The target was a DUF930 domain-containing protein from Hyphomicrobiales, possibly a single domain of it. Its site spanned helices, loops and strands, with a hydrophobic patch bordered by charged side chains.

Target sequence: MVKPSRMLSERVLDDPRSKNARKELSALAPADQVEQLCNLEAMAQVGAWSKELLPDRVVAYAMADTKMVGNDFSADGAALHSQRVWYQLKFKCELSPDHKKVAAFEFMVGEPIPKEDWGEHSLPDENGSLD

Starting nanobody (VHH) sequence: QVQLQESGGGLVQAGGSLRVSCAASGRTSSFLSWAWFRQAPGKEREFLAAMSWLGSTDYGDSVRGRFTISRDYAKNSVDLQLDGLRPEDTAVYYCAAGEFLGTGTKAEDYDYWGQGTQVTVSS

The two are predicted to dock like this:
């Protein structure tokens, strides 16, 4: 597990230009808000950690159910999309008590997920152009 | 450094369609917001469409219902589908991106710009 000392998502969310994104996020159900915040941190942290990966999407529940215990959101079977490939991703995301920001984060990027397995995990392929 | 490159412009008859694409190279972040603008000779740069990180979209009034912004995760591109084209749509079409998560309608909201692609609509 890689455990960065600095969280990357809060600054971008707090940018005045991100006002509409904050409104969109706050309109989600509480569990989805946590998931999206943690996914945002995951993409930012993997992008900062890797010179080769260009993360643009995370599916936290792709290969296993997520867990929320107290302020701790865990995704043991997540998938991360970069440059036409889905990768295995595991992460642990600790939230602030109000669940509005990420307080701590750790992750592990695994092997590419074989393309023949993407369908069983509901992962779009190169023809999936929708969010 | 993020670099943006537009493609897909060209000459088309009135009533026709084109798809313009914006590809990013260099560091690409999940924090990017995307937009399309255009500029005709002698006119100010006009907002066309924007897409936020969470997929919300916004459109300029002159193109709402005719133009559609979308993201292609396989190509790592942001596309603008131009339908029902008119001679007044003739312009250079610019892709823009910013390191923020919302939708901005002003050119100054965006940090990175492409070189533009020419779209010409004949009558």
């Amino acid at each position: 597990m890689v455990k960065p000392s600095r969280m990357l998502s809060e600054r971008v969310l707090d940018d005045p230009r991100s006002k509409n994104a904050r409104k969109e996020l706050s309109a989600l159900a509480p569990a989805d808000q946590v998931e999206q915040l943690c996914n945002l941190e995951a993409m930012a942290q993997v992008g900062a950690w890797s010179k080769e990966l260009l993360p643009d999407r995370v599916v936290a529940y792709a290969m296993a159910d997520t867990k929320m215990v107290g302020n701790d959101f865990s995704a043991d079977g997540a998938a991360l999309h970069s440059q036409r490939v889905w990768y295995q991703l595991k992460f642990k995301c600790e939230l602030s008590p109000d669940h509005k920001k990420v307080a701590a984060f750790e992750f592990m990027v695994g092997e590419p997920i074989p393309k023949e397995d993407w369908g069983e995990h509901s992962l779009p392929d190169e023809n999936g152009s929708l969010d | 450094q993020v670099q943006l490159q537009e493609s897909g412009g060209g000459l088309v008859q009135a009533g026709g369609s084109l798809r313009v694409s914006c590809a990013a190279s260099g560091r690409t972040s999940s924090f990017l917001s995307w937009a399309w603008f255009r500029q005709a000779p002698g006119k100010e740069r006009e907002f066309l469409a924007a897409m936020s990180w969470l997929g919300s979209t916004d459109y300029g009034d002159s193109v709402r219902g005719r133009f559609t912004i979308s993201r292609d995760y396989a190509k790592n591109s942001v596309d603008l589908q131009l339908d029902g084209l008119r001679p007044e749509d003739t312009a250079v079409y610019y892709c823009a991106a910013g390191e923020f998560l919302g939708t901005g309608t002003k050119a100054e909201d965006y940090d990175y710009w492409g070189q533009g692609t020419q779209v010409t609509v004949s009558s």

All structures and binding outcomes described here were computed predictions, not measurements.

In the starting model, binder Phe31, Trp53 and Leu101, one from each CDR loop, covered the patch around target Val12, Leu13, Leu40 and Met43. Binder Ser52 and Ser56 hydrogen-bonded to target Glu24, while binder Phe100, Asp109 and Asp111 gathered around target Arg17. Each round made swaps in the parent sequence, meaning the best binder so far.

Round 1 combined Gly26Arg with Asp111Ile, and predicted affinity decreased sharply. Binder Gly26 had only grazed target Leu54, but Asp111 had formed a salt bridge with target Arg17, which isoleucine cannot do. That loss was a plausible cause, although the variant could not be placed reliably and neither swap was tested alone.

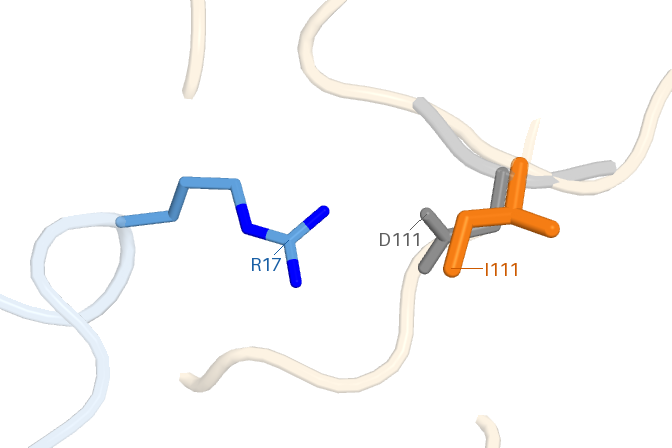
Asp111Ile is shown beside target Arg17, with the old side chain gray, the new one orange and the target residue blue. The close-ups each come from a single predicted structure, whose polar contacts are dashed; the text goes by what most predictions agree on, which may be fewer bonds.

In round 2, Met51His and Asp109Glu came out behind in the prediction. Neither residue at binder position 51 touched the target steadily. The backbone hydrogen bond from position 109 to target Arg17 gave way to a glancing contact, and a new bond from binder Ser30 to the backbone of target Pro55 apparently did not compensate.

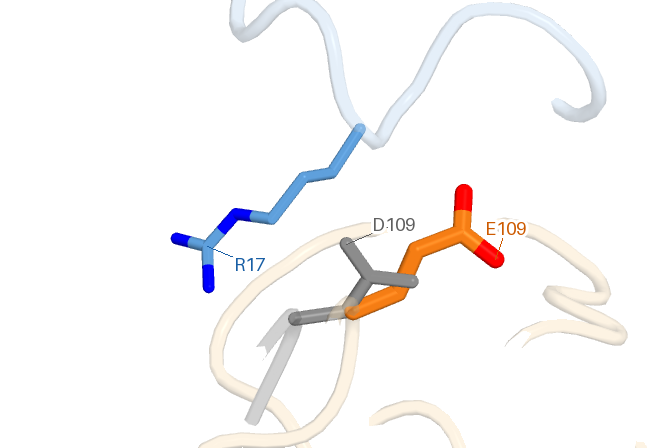
Asp109Glu is shown with target Arg17.

Phe31Ile and Phe100Leu, in round 3, were predicted to diminish binding greatly. Binder Phe31 had rested on target Val12 and Ala44, and Phe100 on target Asp15 and Arg17. No dependable complex emerged. Both swaps kept hydrophobic character, so the size or flat face of at least one ring may have mattered.

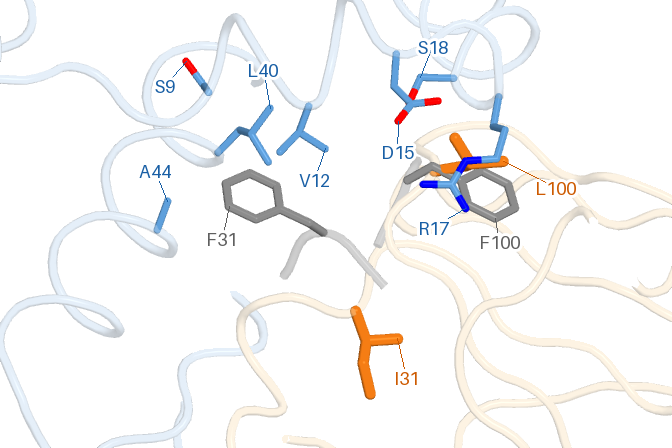
Phe31Ile and Phe100Leu are overlaid on the parent's pose near target Val12, Asp15, Arg17 and Ala44.

Round 4 paired Gly26Val with Phe100Glu, giving what was expected to be a much weaker binder. Its position on the target was uncertain. Glutamate might seem a good partner for target Arg17, but it removed the ring lying against that arginine and may have been repelled by target Asp15.

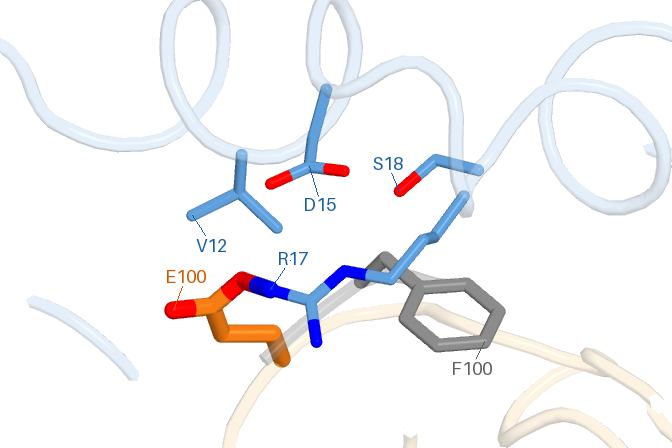
Phe100Glu is shown among target Val12, Asp15, Arg17 and Ser18.

With Gly26Ala and Asp111Asn in round 5, predicted affinity decreased. Alanine brushed target Leu54 as glycine had, and binder Tyr73 gained contact with target His81. Asparagine, similar to aspartate in shape but neutral, lost the salt bridge to target Arg17, which suggested that the charge at position 111 was useful.

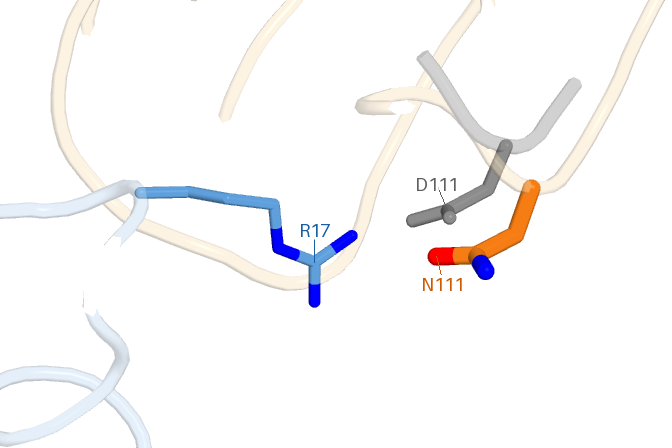
Asp111Asn is shown next to target Arg17.

Round 6 brought Leu101Phe and Asp109Glu, which came out far behind in the prediction. Binder Leu101 had nestled among target Val12, Leu13 and Leu40 while its backbone bonded to target Ser18. A rigid ring may have fitted poorly there, but without a trustworthy model its effect could not be separated from that of Asp109Glu.

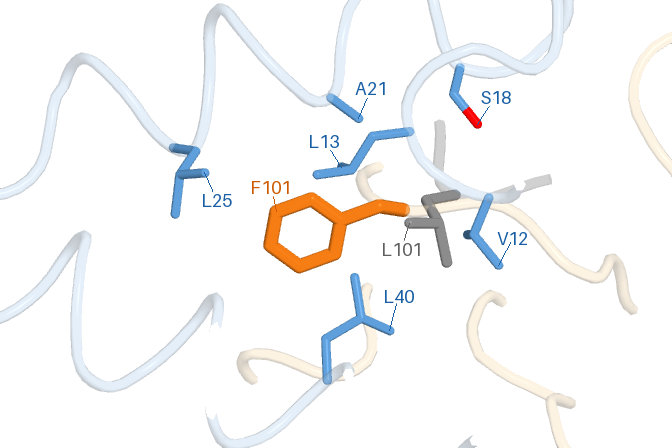
Leu101Phe is shown with target Val12, Leu13, Ser18 and Leu40.

In round 7, Asp58Asn and Gly104Val were predicted to boost binding. Binder position 58 had no steady contact before or after. Val104, unlike the glycine, lay against target Arg17, and binder Asp109 also gained packing there. Fuller enclosure of the arginine, whose carbon stem suits nonpolar neighbours, was a likely explanation, though neither swap was isolated. Both entered the parent sequence.

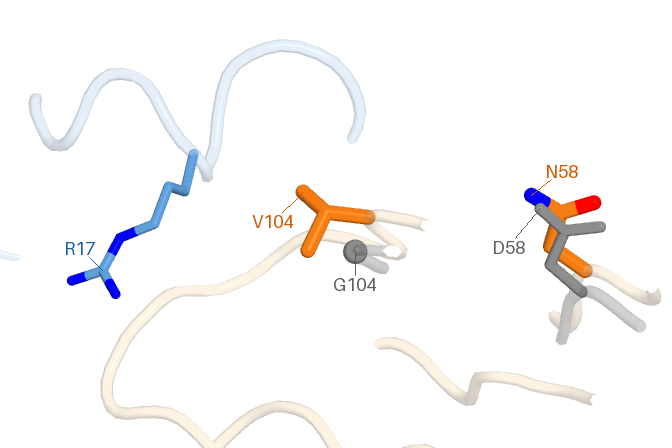
Gly104Val and Asp58Asn are shown with target Arg17.

Round 8 tried Gly26Asp with Ser52Arg, and predicted affinity fell steeply. Binder Gly26 had no steady contact in this parent, whereas Ser52 hydrogen-bonded to target Glu24. Arginine offered a complementary charge but was perhaps too long for a space that suited serine. The variant had no reliable binding geometry to confirm this.

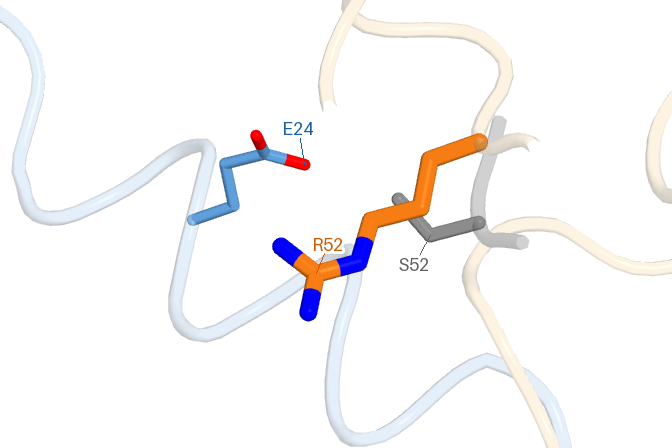
Ser52Arg is shown beside target Glu24.

Leu32Tyr and Asp109Glu came out ahead in the prediction for round 9. Binder Leu32 had made no lasting contact, but the longer tyrosine reached target Val12 and Leu40. Glu109 kept the backbone bond and packing with target Arg17. Elsewhere, binder Arg27 bonded to the backbone of target Lys51, and binder Tyr73 met target Leu130. Better coverage of the hydrophobic patch seemed the likeliest reason, and both swaps were carried forward.

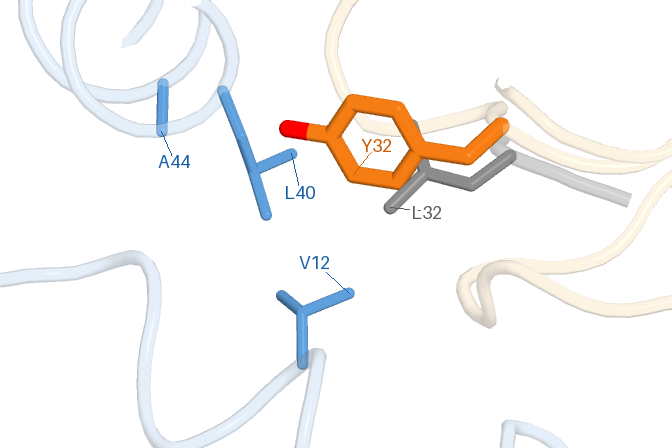
Leu32Tyr is shown with target Val12, Leu40 and Ala44.

The round 10 variant, with Ser29Thr and Gly102Phe, was expected to be a far weaker binder. Binder Ser29 had leaned on target Leu54, and Gly102 had skimmed target Arg17, Ser18 and Ala21. No convincing complex was found, possibly because a bulky ring could not fit where the loop passed so near the target.

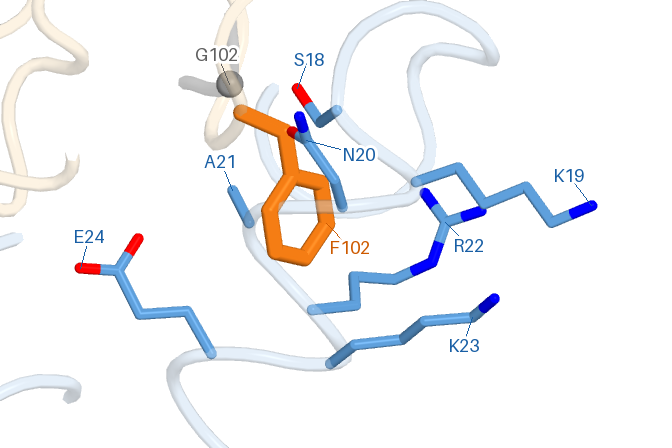
Gly102Phe is overlaid on the parent's pose beside target Ser18 through Glu24.

In round 11, Tyr32Leu and Leu101Phe were predicted to diminish binding severely. The first removed the ring that had reached target Val12 and Leu40, and the second enlarged a side chain on the same patch. As in round 6, a variant carrying Phe101 could not be positioned with confidence, strengthening the inference that leucine fitted better.

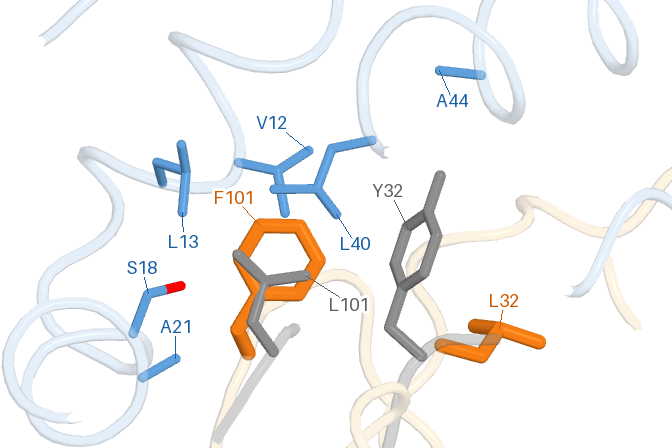
Leu101Phe and Tyr32Leu are shown around target Val12, Leu13 and Leu40.

Round 12 introduced Trp53Asn and Thr103His, and predicted affinity decreased. Binder Trp53 had covered target Ala21, Leu25, Gln36 and Leu40, whereas the small, polar asparagine merely grazed target Asp56. Position 103 traded a backbone bond to target Asn20 for a hydrogen bond to target Glu24, which lost its contacts with binder Ser52 and Leu54. New contacts by binder Arg71, Tyr73 and Leu101 apparently did not offset the disruption of CDR2.

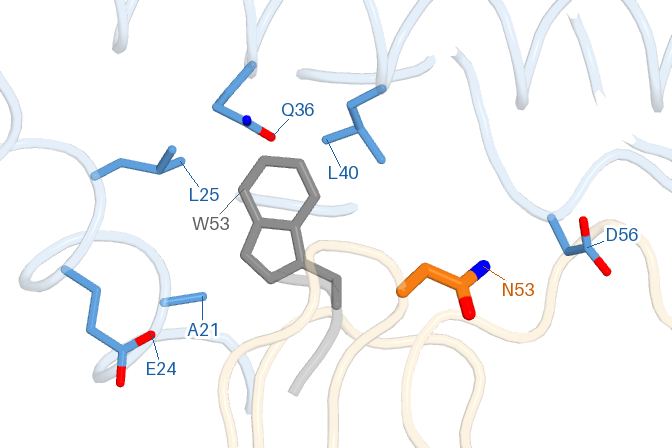
Trp53Asn is shown with target Ala21, Leu25, Gln36, Leu40 and Asp56.

Tyr32Pro and Leu54Phe, in round 13, came out far behind in the prediction. Proline removed the ring on target Val12 and Leu40 and may have distorted CDR1. Phenylalanine may have crowded target Glu24 and Gln36, where binder Leu54 had sat. The modelled complex was too uncertain to distinguish these explanations.

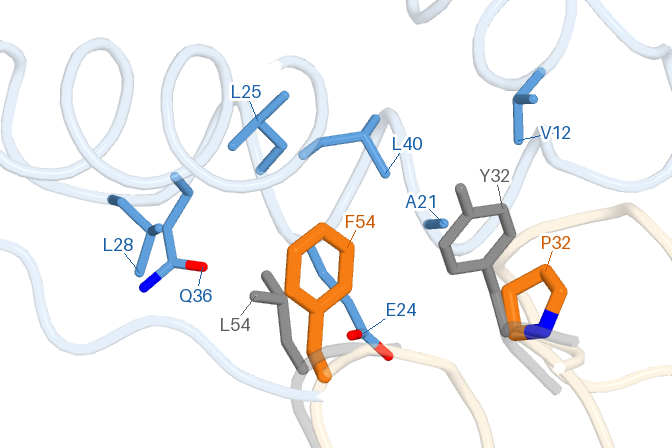
Leu54Phe and Tyr32Pro are shown with target Val12, Glu24, Gln36 and Leu40.

With Glu99Ile and Gly102Gln in round 14, predicted affinity dropped greatly. Binder position 99 remained only lightly in touch with the target. Gln102 added packing on target Ser18 and Asn20 and bonds to the backbone of Asn20 and Ala21. However, binder Arg27 lost its bonds to the backbone of target Gly47, Ser50 and Leu53. The local gains may have shifted the binder at the expense of contacts elsewhere.

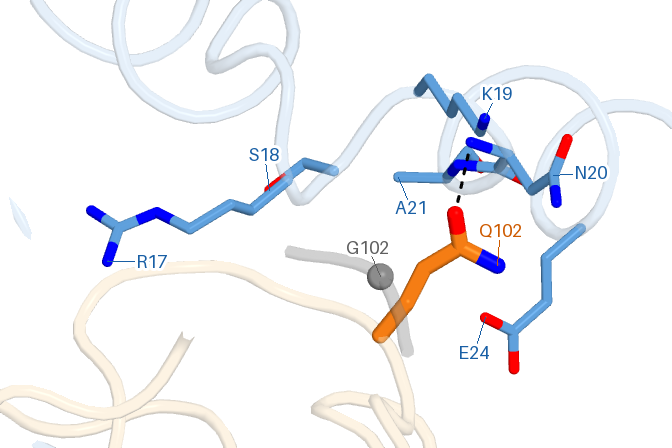
Gly102Gln is shown near target Ser18, Asn20 and Ala21.

Round 15 combined Ser30Gly with Thr105Ser, and the result was expected to be a stronger binder. Neither position contacted the target steadily before or after, so direct contacts did not explain the gain. Binder Tyr32 now reached target Met43, while Tyr73 bonded to target Arg57 and met target Pro124, perhaps because the loops settled differently. Both swaps joined the parent sequence.

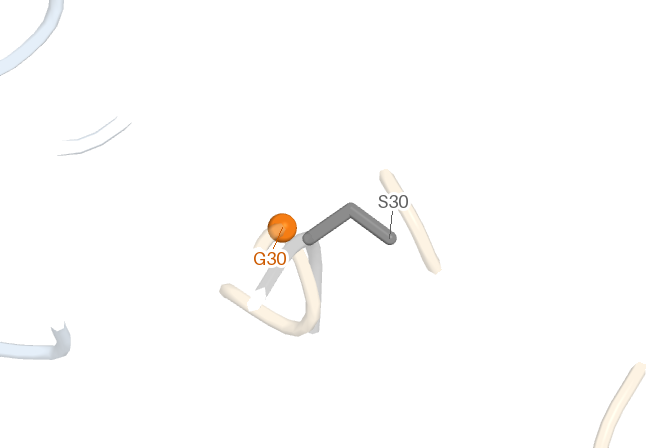
Ser30Gly is shown with no target residue near enough to draw.

In round 16, Trp53Leu and Glu109Asn were predicted to diminish binding sharply. Binder Trp53 had spanned target Leu25, Gln36 and Leu40, and Glu109 had held target Arg17. The variant found no reliable placement. Together with round 12, this suggested that position 53 needed a broad ring, although both rounds included a second swap.

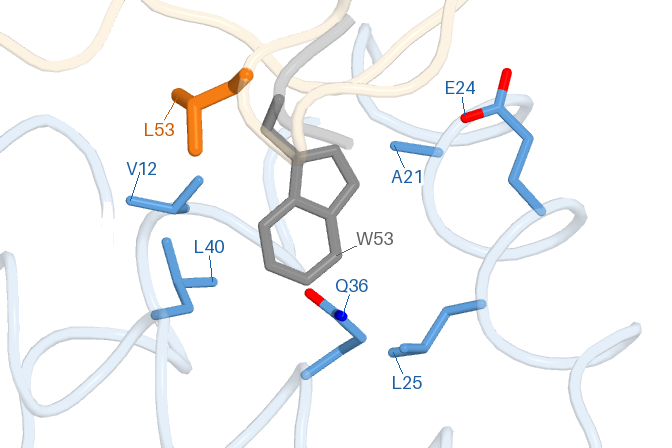
Trp53Leu is shown with target Leu25, Gln36 and Leu40.

The best design was therefore that of round 15, which carried Ser30Gly, Leu32Tyr, Asp58Asn, Gly104Val, Thr105Ser and Asp109Glu and came out far ahead of the start in the prediction.

Final sequence: QVQLQESGGGLVQAGGSLRVSCAASGRTSGFYSWAWFRQAPGKEREFLAAMSWLGSTNYGDSVRGRFTISRDYAKNSVDLQLDGLRPEDTAVYYCAAGEFLGTVSKAEEYDYWGQGTQVTVSS

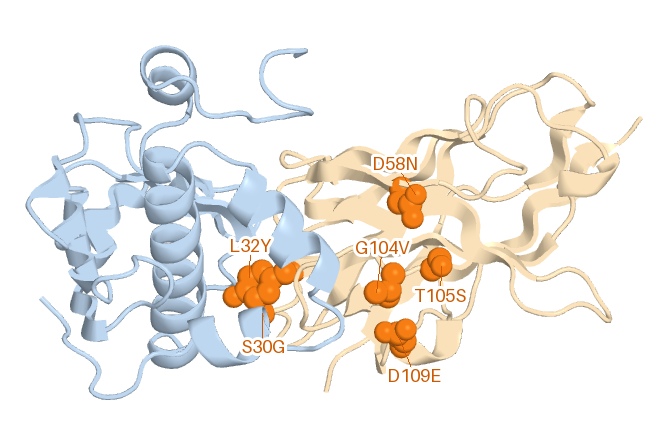
The final complex is shown with the target pale blue, the binder pale orange and side chains that differ from the start as orange spheres.

Overall, the predictions favored a binder that covered the target's hydrophobic patch with well-matched shapes: tyrosine at position 32, tryptophan at 53 and leucine at 101, with leucine at 54 alongside. Around target Arg17 they favored an aromatic ring at binder position 100, a small hydrophobic side chain at 104, a backbone hydrogen bond from 109 and a negative charge at 111. Small hydroxyl side chains at binder positions 52 and 56 suited target Glu24. At the edges, binder Arg27 bonded to the target backbone between Gly47 and Leu53, and framework Arg71 and Tyr73 engaged target Asp56 and Arg57.

The predictions disfavored variants that removed the rings at binder positions 32, 53 or 100, neutralized 111, replaced Gly26, or added bulk at 52, 54, 101 or 102. Because the swaps came in pairs, each of these preferences remained an inference. The designs that advanced kept the core contacts and added packing beside them.